# A helical minibinder against a Kentron acyl-CoA thioester hydrolase

The target was an acyl-CoA thioester hydrolase from unclassified Candidatus Kentron, possibly one domain of it.

Target sequence: MRVYREDTDDLGIVYYANYLKFMGRARSEWLRNLGFDQTVSMRERNITFVIRKVAVDFLRPARLEDMLIVGATLQGFGPASLHFEQEVSSMTGALLCRGHVRIACVSVDTLRPRRVPRDLMMRF

Starting binder: SLSLDFSGGSPEALQAELKRQTNERSDEIDDALQAAGPGSEAARREAFRRFDALMARFDRLYARIQRLRAAQAQ

Here is the predicted structure of the unmutated complex.
Amino acid sequence: MRVYREDTDDLGIVYYANYLKFMGRARSEWLRNLGFDQTVSMRERNITFVIRKVAVDFLRPARLEDMLIVGATLQGFGPASLHFEQEVSSMTGALLCRGHVRIACVSVDTLRPRRVPRDLMMRF
Amino acid sequence: SLSLDFSGGSPEALQAELKRQTNERSDEIDDALQAAGPGSEAARREAFRRFDALMARFDRLYARIQRLRAAQAQ
Repeated sequence: MRVYREDTDDLGIVYYANYLKFMGRARSEWLRNLGFDQTVSMRERNITFVIRKVAVDFLRPARLEDMLIVGATLQGFGPASLHFEQEVSSMTGALLCRGHVRIACVSVDTLRPRRVPRDLMMRF
Repeated sequence: SLSLDFSGGSPEALQAELKRQTNERSDEIDDALQAAGPGSEAARREAFRRFDALMARFDRLYARIQRLRAAQAQ
């Protein structure tokens, strides 16, 4: 992905919070590739994933016009959670950001914890 | 475990507290599983048993909150 002006401060440096958005998009694509469409699941199954814990190391700044690679690797899972390791790298191979992200499966209507769906879990 | 003070709160406050406590207990289950390391089948089975027990207790307390709410609406 390319860094655009709206991603940066007045110095052309990516706002720290935008790394969380980049990583969130990568997790959404990871889930979609395993057959979990969030809109369909919310409507038809009353479930969604929400962030429970995030730990991020900001190692190098990303700048306007940089080309970024955003990864998402499933490191583990619990009954109601997925545990990701994520990295944001430049096209030249520099590691810019590393995150450990736990997302929780919850019901849309009550926001209580829910078991990760078996059909999704079987595709890990 | 989950613990609610029914003498001191509205149904809305009790429900918010139940949700907060339940998410904390679920995080503790995940933390224990992660601490056991990858590949521990016994730790995984225990995490799933603890989660099922947690949600059974959640359901009982939630039902009690809903009965309290219904009684206040009369």

Every structure described here, and every gain, loss or lack of change in binding, was computed rather than measured.

## The strands bearing Arg52 and Arg102

The first trial made two mutations in the binder's first helix, Asp27Arg and Asp30Arg. Asp27 had formed salt bridges with target Arg52 and Arg102, while Asp30 had hydrogen-bonded to target Ser81 and rested against Arg102. Predicted affinity decreased sharply, and the complex could not be modelled reliably. Two positive side chains aimed at an arginine-rich surface were probably repelled.

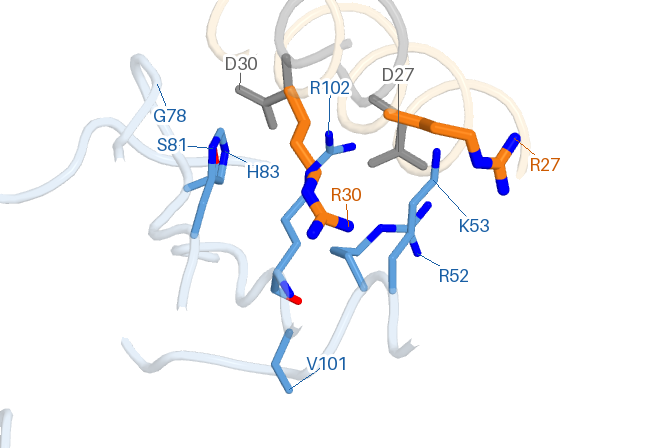
Asp27Arg and Asp30Arg overlaid on the starting pose near target Arg52, Lys53 and Arg102, with old side chains gray, new ones orange and target residues blue. The close-ups each come from a single predicted structure, whose polar contacts are dashed; the text counts only contacts that most of the models share.

The second trial paired Asp30Ser with Phe48Glu. In the second helix, Phe48 had covered target Gly78, Pro79, Arg115 and Met121. Predicted binding was reduced. Ser30 kept the hydrogen bond to Ser81 but no longer reached Arg102, and Glu48 traded its predecessor's broad contact for a salt bridge to Arg115. The paired changes left the cause uncertain.

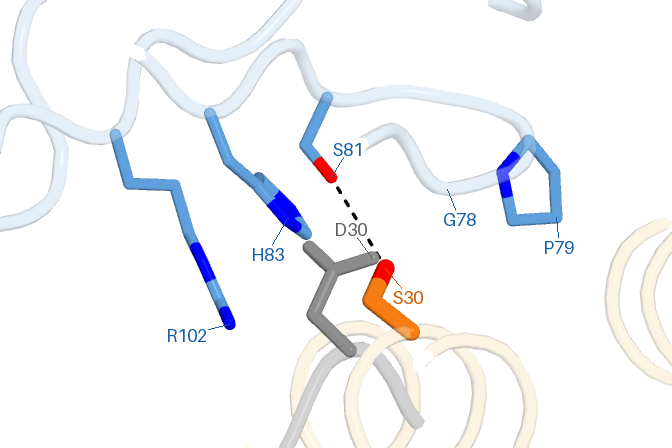
Asp30Ser near target Ser81, His83 and Arg102.

Asp30Tyr alone then replaced the acid facing target Ser81 and Arg102 with an aromatic ring. Predicted affinity decreased. Tyr30 spread over target Gly76, Phe77, Gly78, His83 and Arg102, but the Ser81 hydrogen bond disappeared, as did polar links made by binder Asp31, Gln34 and Arg44. Extra surface apparently could not replace a small acid in this polar network.

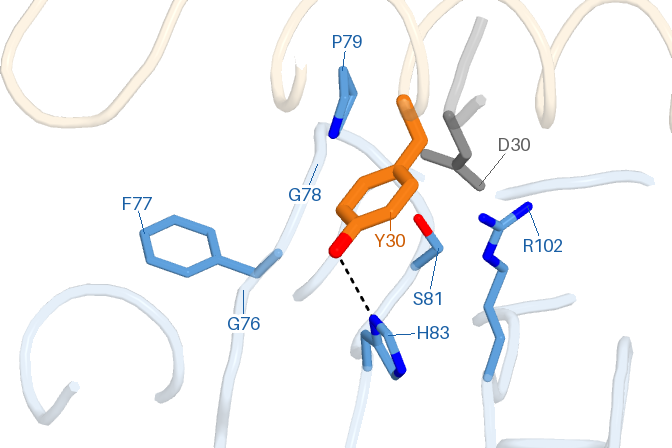
Asp30Tyr among target Phe77, Gly78, His83 and Arg102.

## The loop from Thr110 to Arg115

Asp59Tyr altered a second-helix residue that had only grazed target Arg112. The result was a large decrease in predicted affinity, with no dependable binding arrangement. Loss of a negative charge near the arginine, or the ring's bulk, may have mattered, though so faint a contact hardly explained the size of the effect.

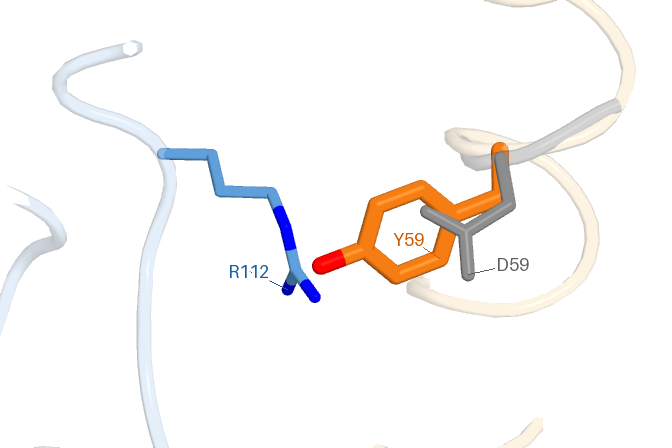
Asp59Tyr overlaid on the starting pose beside target Arg112.

At the same position, Asp59Glu lengthened the acid near target Arg112 by one carbon. Predicted binding was essentially unchanged, and the starting sequence remained the working design. Glu59 formed a salt bridge with Arg112, and binder Asn23 gained a hydrogen bond to the target's Leu111 backbone, while binder Arg44 lost its bond to the Phe77 backbone. These changes may have cancelled out.

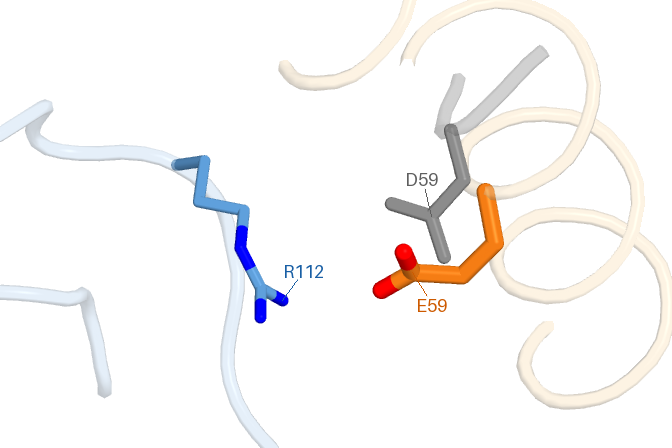
Asp59Glu beside target Arg112.

The next trial combined Lys19Trp in the first helix with Met55Phe in the second. Lys19 had leaned on target Leu111, and Met55 on Arg112 and Pro113. Predicted binding was greatly reduced. Trp19 kept contact with Leu111 and hydrogen-bonded to its backbone, while Phe55 shifted to Pro113 and Arg114. Distant contacts with target Lys53, Phe77 and Gly78 were lost, suggesting that one or both rings disturbed the binder's seating.

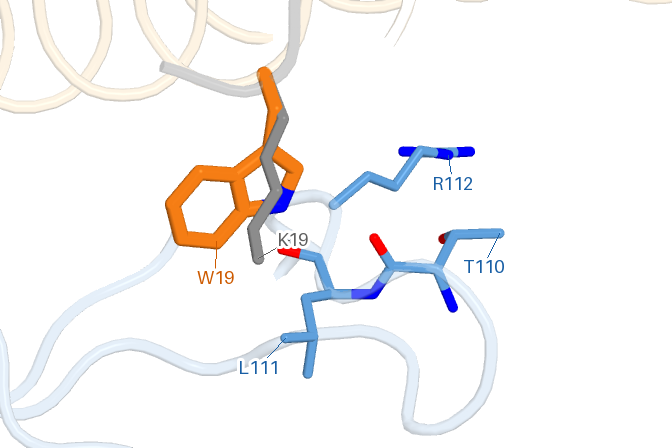
Lys19Trp near target Thr110, Leu111 and Arg112.

Phe51Trp and Asp52Leu were tested together. Binder Phe51 had nestled among target Pro79, Ala80, Pro113, Arg114 and Arg115, and binder Asp52 had formed a salt bridge with Arg115. Predicted affinity decreased steeply, and no trustworthy complex emerged. Tryptophan may have overfilled the space between the two loops, and leucine could not pair with the arginine's charge.

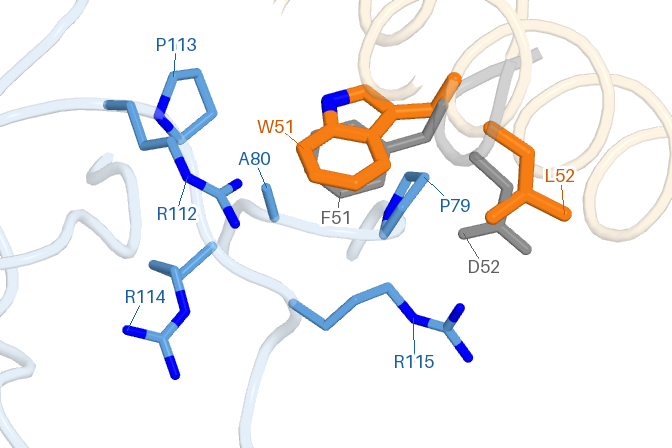
Phe51Trp and Asp52Leu overlaid on the starting pose near target Pro79, Pro113 and Arg115.

## The surface around Phe77 and Pro79

Glu24Trp and Ala47Phe enlarged two binder residues that had lightly brushed target Arg52 and Pro79, respectively. Predicted binding was strongly reduced, and the binder's placement became uncertain. A ring at position 47 might have crowded Pro79, although the effect of Trp24 could not be separated from it.

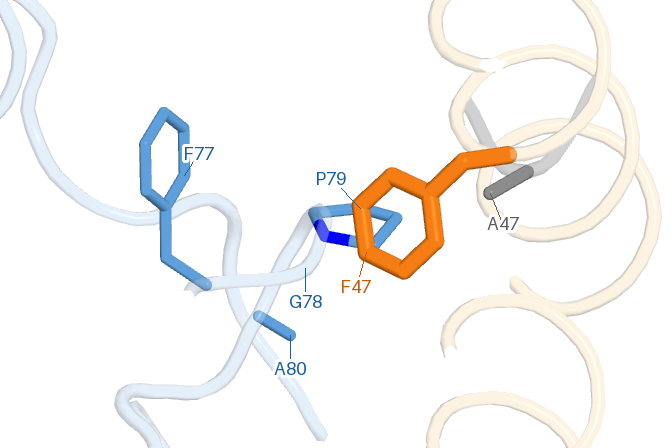
Ala47Phe overlaid on the starting pose near target Gly78, Pro79 and Ala80.

Another trial joined Glu24Ile, at the fringe near target Arg52, with Phe51Leu, which shrank the side chain between target Pro79 and Pro113. Predicted affinity stayed about level, so neither was kept. Ile24 made no lasting contact, and Leu51 retained Pro79, Ala80 and Arg115 but not Pro113 or Arg114. Binder Asp30 gained a salt bridge to Arg102 while other polar links lapsed. Leucine seemed to fill enough of the hollow, and the acid at 24 appeared dispensable.

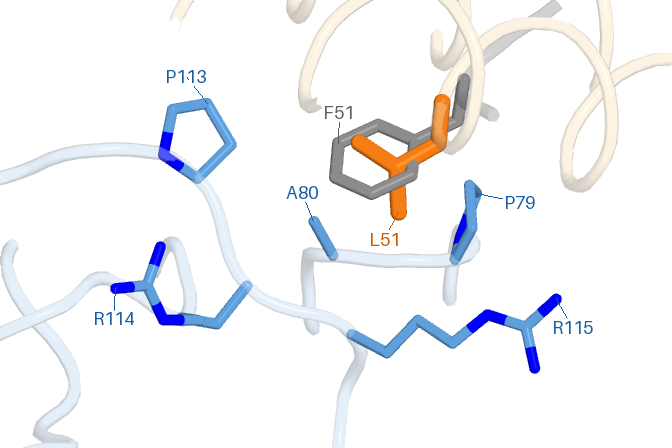
Phe51Leu among target Pro79, Ala80, Pro113 and Arg115.

Leu33Ala and Arg44Ile followed. Binder Leu33 had skimmed target Phe77 and Gly78, while Arg44 had lain against Phe77 and hydrogen-bonded to its backbone. This pair reduced predicted binding. Ala33 lost contact, Ile44 scarcely reached Phe77, and binder residues 30, 31 and 34 lost interactions with target Lys53 or Arg102. The shorter side chains probably left this end of the interface poorly supported.

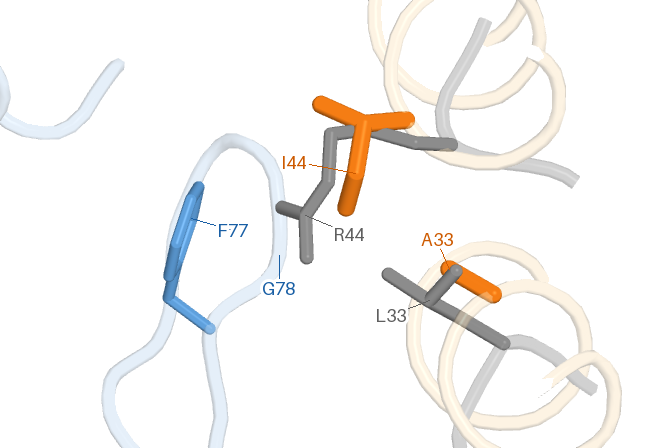
Leu33Ala and Arg44Ile beside target Phe77 and Gly78.

## Along Leu111, Pro113 and Arg115

Lys19Phe changed only the binder lysine resting on target Leu111. Predicted affinity increased, and the variant became the working design. Phe19 lay against target Thr110 and Arg112, and binder Asn23 gained hydrogen bonds to Arg52 and the Leu111 backbone, although Met55 loosened from Arg112. The ring plausibly fitted the loop while removing a positive charge near Arg112. The earlier Trp19 had also removed that charge, but was larger and came with Met55Phe.

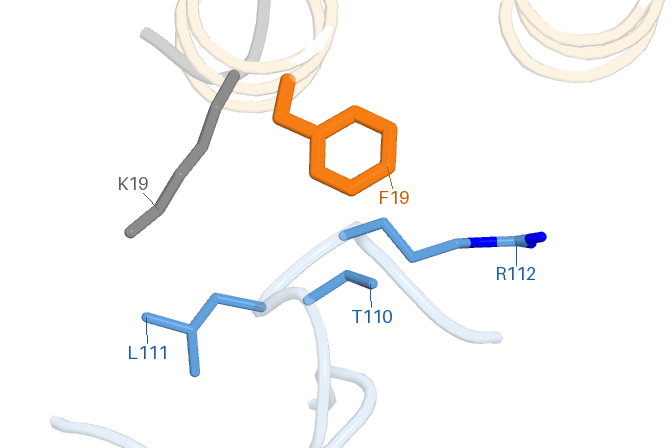
Lys19Phe near target Thr110, Leu111 and Arg112.

On this background, Asp52Glu lengthened the binder acid paired with target Arg115, and Met55Ile replaced a residue now only just reaching Arg112 and Pro113. Predicted binding was reduced. Glu52 kept the salt bridge and Ile55 met Arg112, but binder Asn23 lost its bond to the Leu111 backbone. These modest shifts offered no clear explanation.

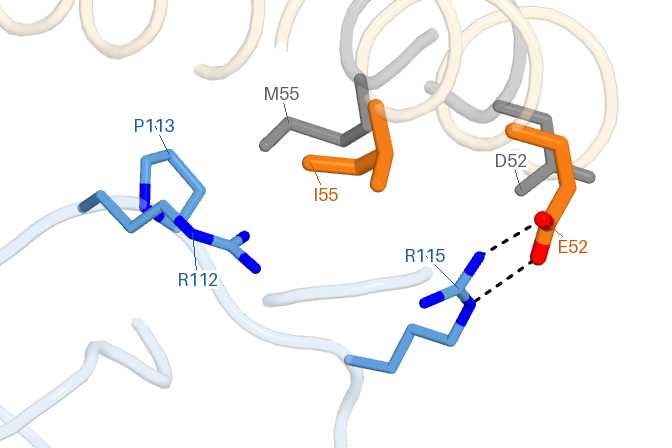
Asp52Glu and Met55Ile near target Arg112, Pro113 and Arg115.

Ser26Glu was then combined with Phe48Glu. Binder Ser26 had touched target Pro113, and Phe48 had spanned Gly78, Pro79, Arg115 and Met121. Predicted binding improved, and both mutations joined Phe19 in the working design. Glu26 stayed on Pro113 and Glu48 touched only Arg115, neither forming a salt bridge. Binder Asp27, however, picked up bridges to target Lys53 and Arg102, and Phe19 moved from Thr110 to Leu111.

Added negative charge probably suited this basic surface. Glu48 had also appeared in the second trial, where predicted binding was reduced, so the difference may have lain in keeping Asp30, adding Glu26 or having Phe19. Neither glutamate was tested alone.

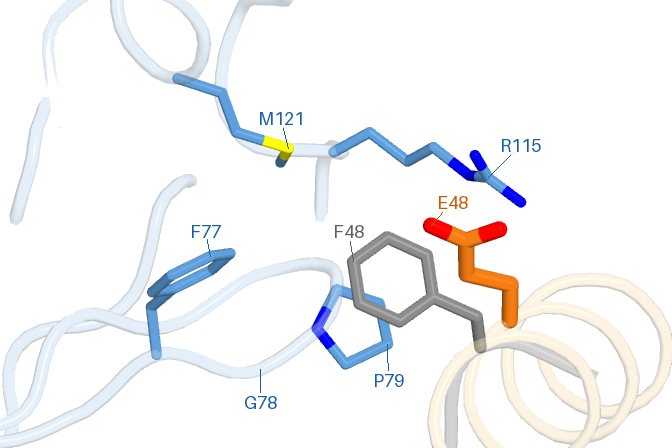
Phe48Glu near target Gly78, Pro79, Arg115 and Met121.

## Arg52 and the rim of the interface

Asn23Tyr replaced a binder residue that had both touched and hydrogen-bonded to target Arg52. Predicted affinity showed little change, and the mutation was left out. Tyr23 lay against Arg52 without the hydrogen bond, and binder Phe58 lost contact with target Pro113. Contact between ring and arginine may have compensated.

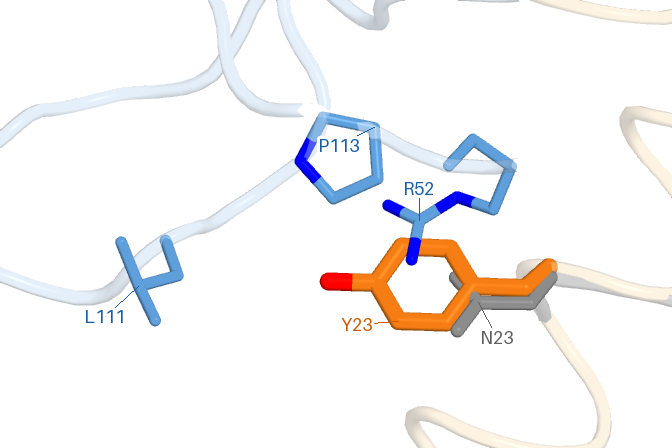
Asn23Tyr near target Arg52, Leu111 and Pro113.

Asn23Tyr, again replacing the partner of target Arg52, was next paired with Thr22Tyr, at a binder position in marginal contact with target Pro113. Predicted binding was about the same, and the working design stood. Tyr22 settled on Pro113 and Tyr23 on Arg52, but binder Glu26 left Pro113, and Glu48 moved from Arg115 to Pro79. The rings seemed to redistribute contact without adding much.

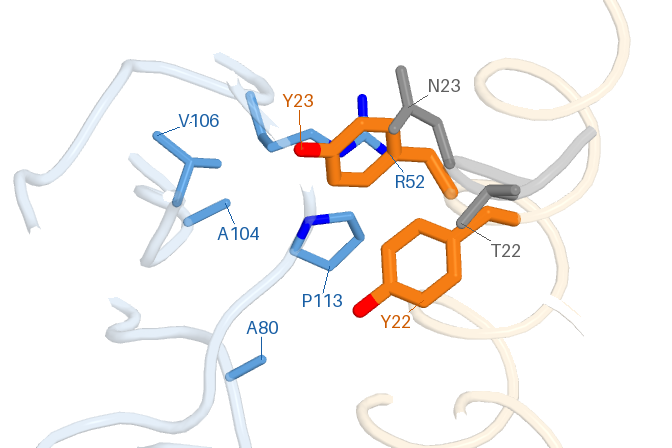
Thr22Tyr and Asn23Tyr near target Arg52, Ala80, Val106 and Pro113.

Ala56Glu added an acid at a second-helix position with no persistent target contact. Predicted affinity was effectively unchanged, and the mutation was not adopted. Glu56 also found no partner, suggesting that extra negative charge did little away from the target's surface.

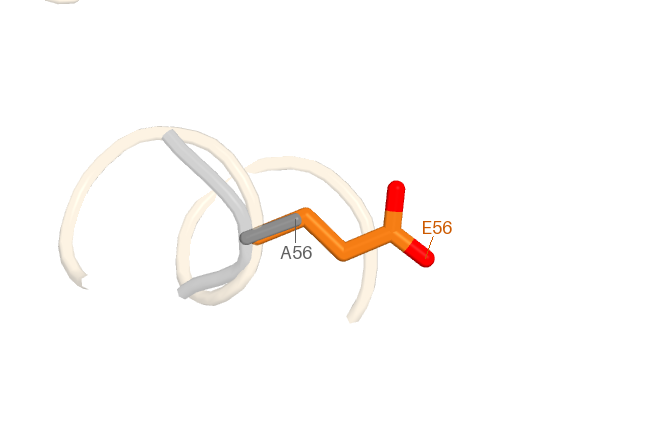
Ala56Glu, with no target residue close enough to be drawn.

## The interface as a whole

The best design carried Lys19Phe, Ser26Glu and Phe48Glu. Its predicted affinity was far higher than that of the starting binder, and its interface was modelled with confidence.

Final binder: SLSLDFSGGSPEALQAELFRQTNEREDEIDDALQAAGPGSEAARREAERRFDALMARFDRLYARIQRLRAAQAQ

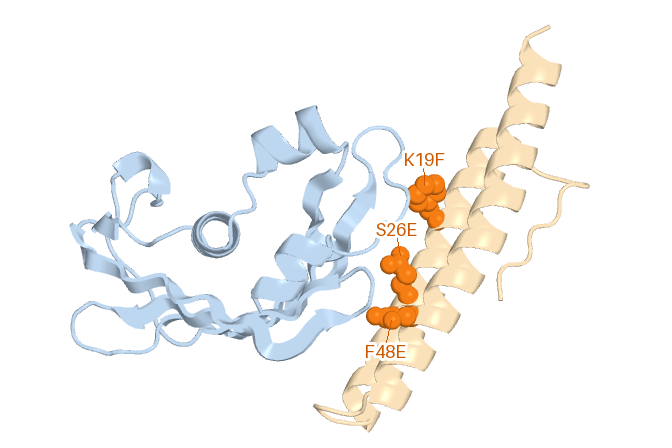
The final complex, with the target pale blue, the binder pale orange and the mutated side chains as orange spheres.

The predictions favored an acidic binder face with hydrophobic side chains of moderate size. Binder Asp27, Asp30 and Asp31 engaged target Arg102, with Asp27 also reaching Lys53 and Asp30 bonding to Ser81 and His83. Binder Asp52 paired with Arg115, and position 59 accepted either acid opposite Arg112. Glu26 and Glu48 were favored as a pair.

Along the target's loops, the models favored binder Phe19 by Leu111, phenylalanine or leucine at 51 against Pro79 and Ala80, and retention of Met55 by Pro113 and Arg44 at the Phe77 backbone. Position 23 accepted asparagine or tyrosine against target Arg52.

The predictions argued against arginines at binder positions 27 and 30, tyrosine at 30 or 59, and shortening residues 33 and 44 together. Larger rings at 24, 47, 51 and 55, and tryptophan at 19, also warranted caution, though each was tested only alongside another mutation.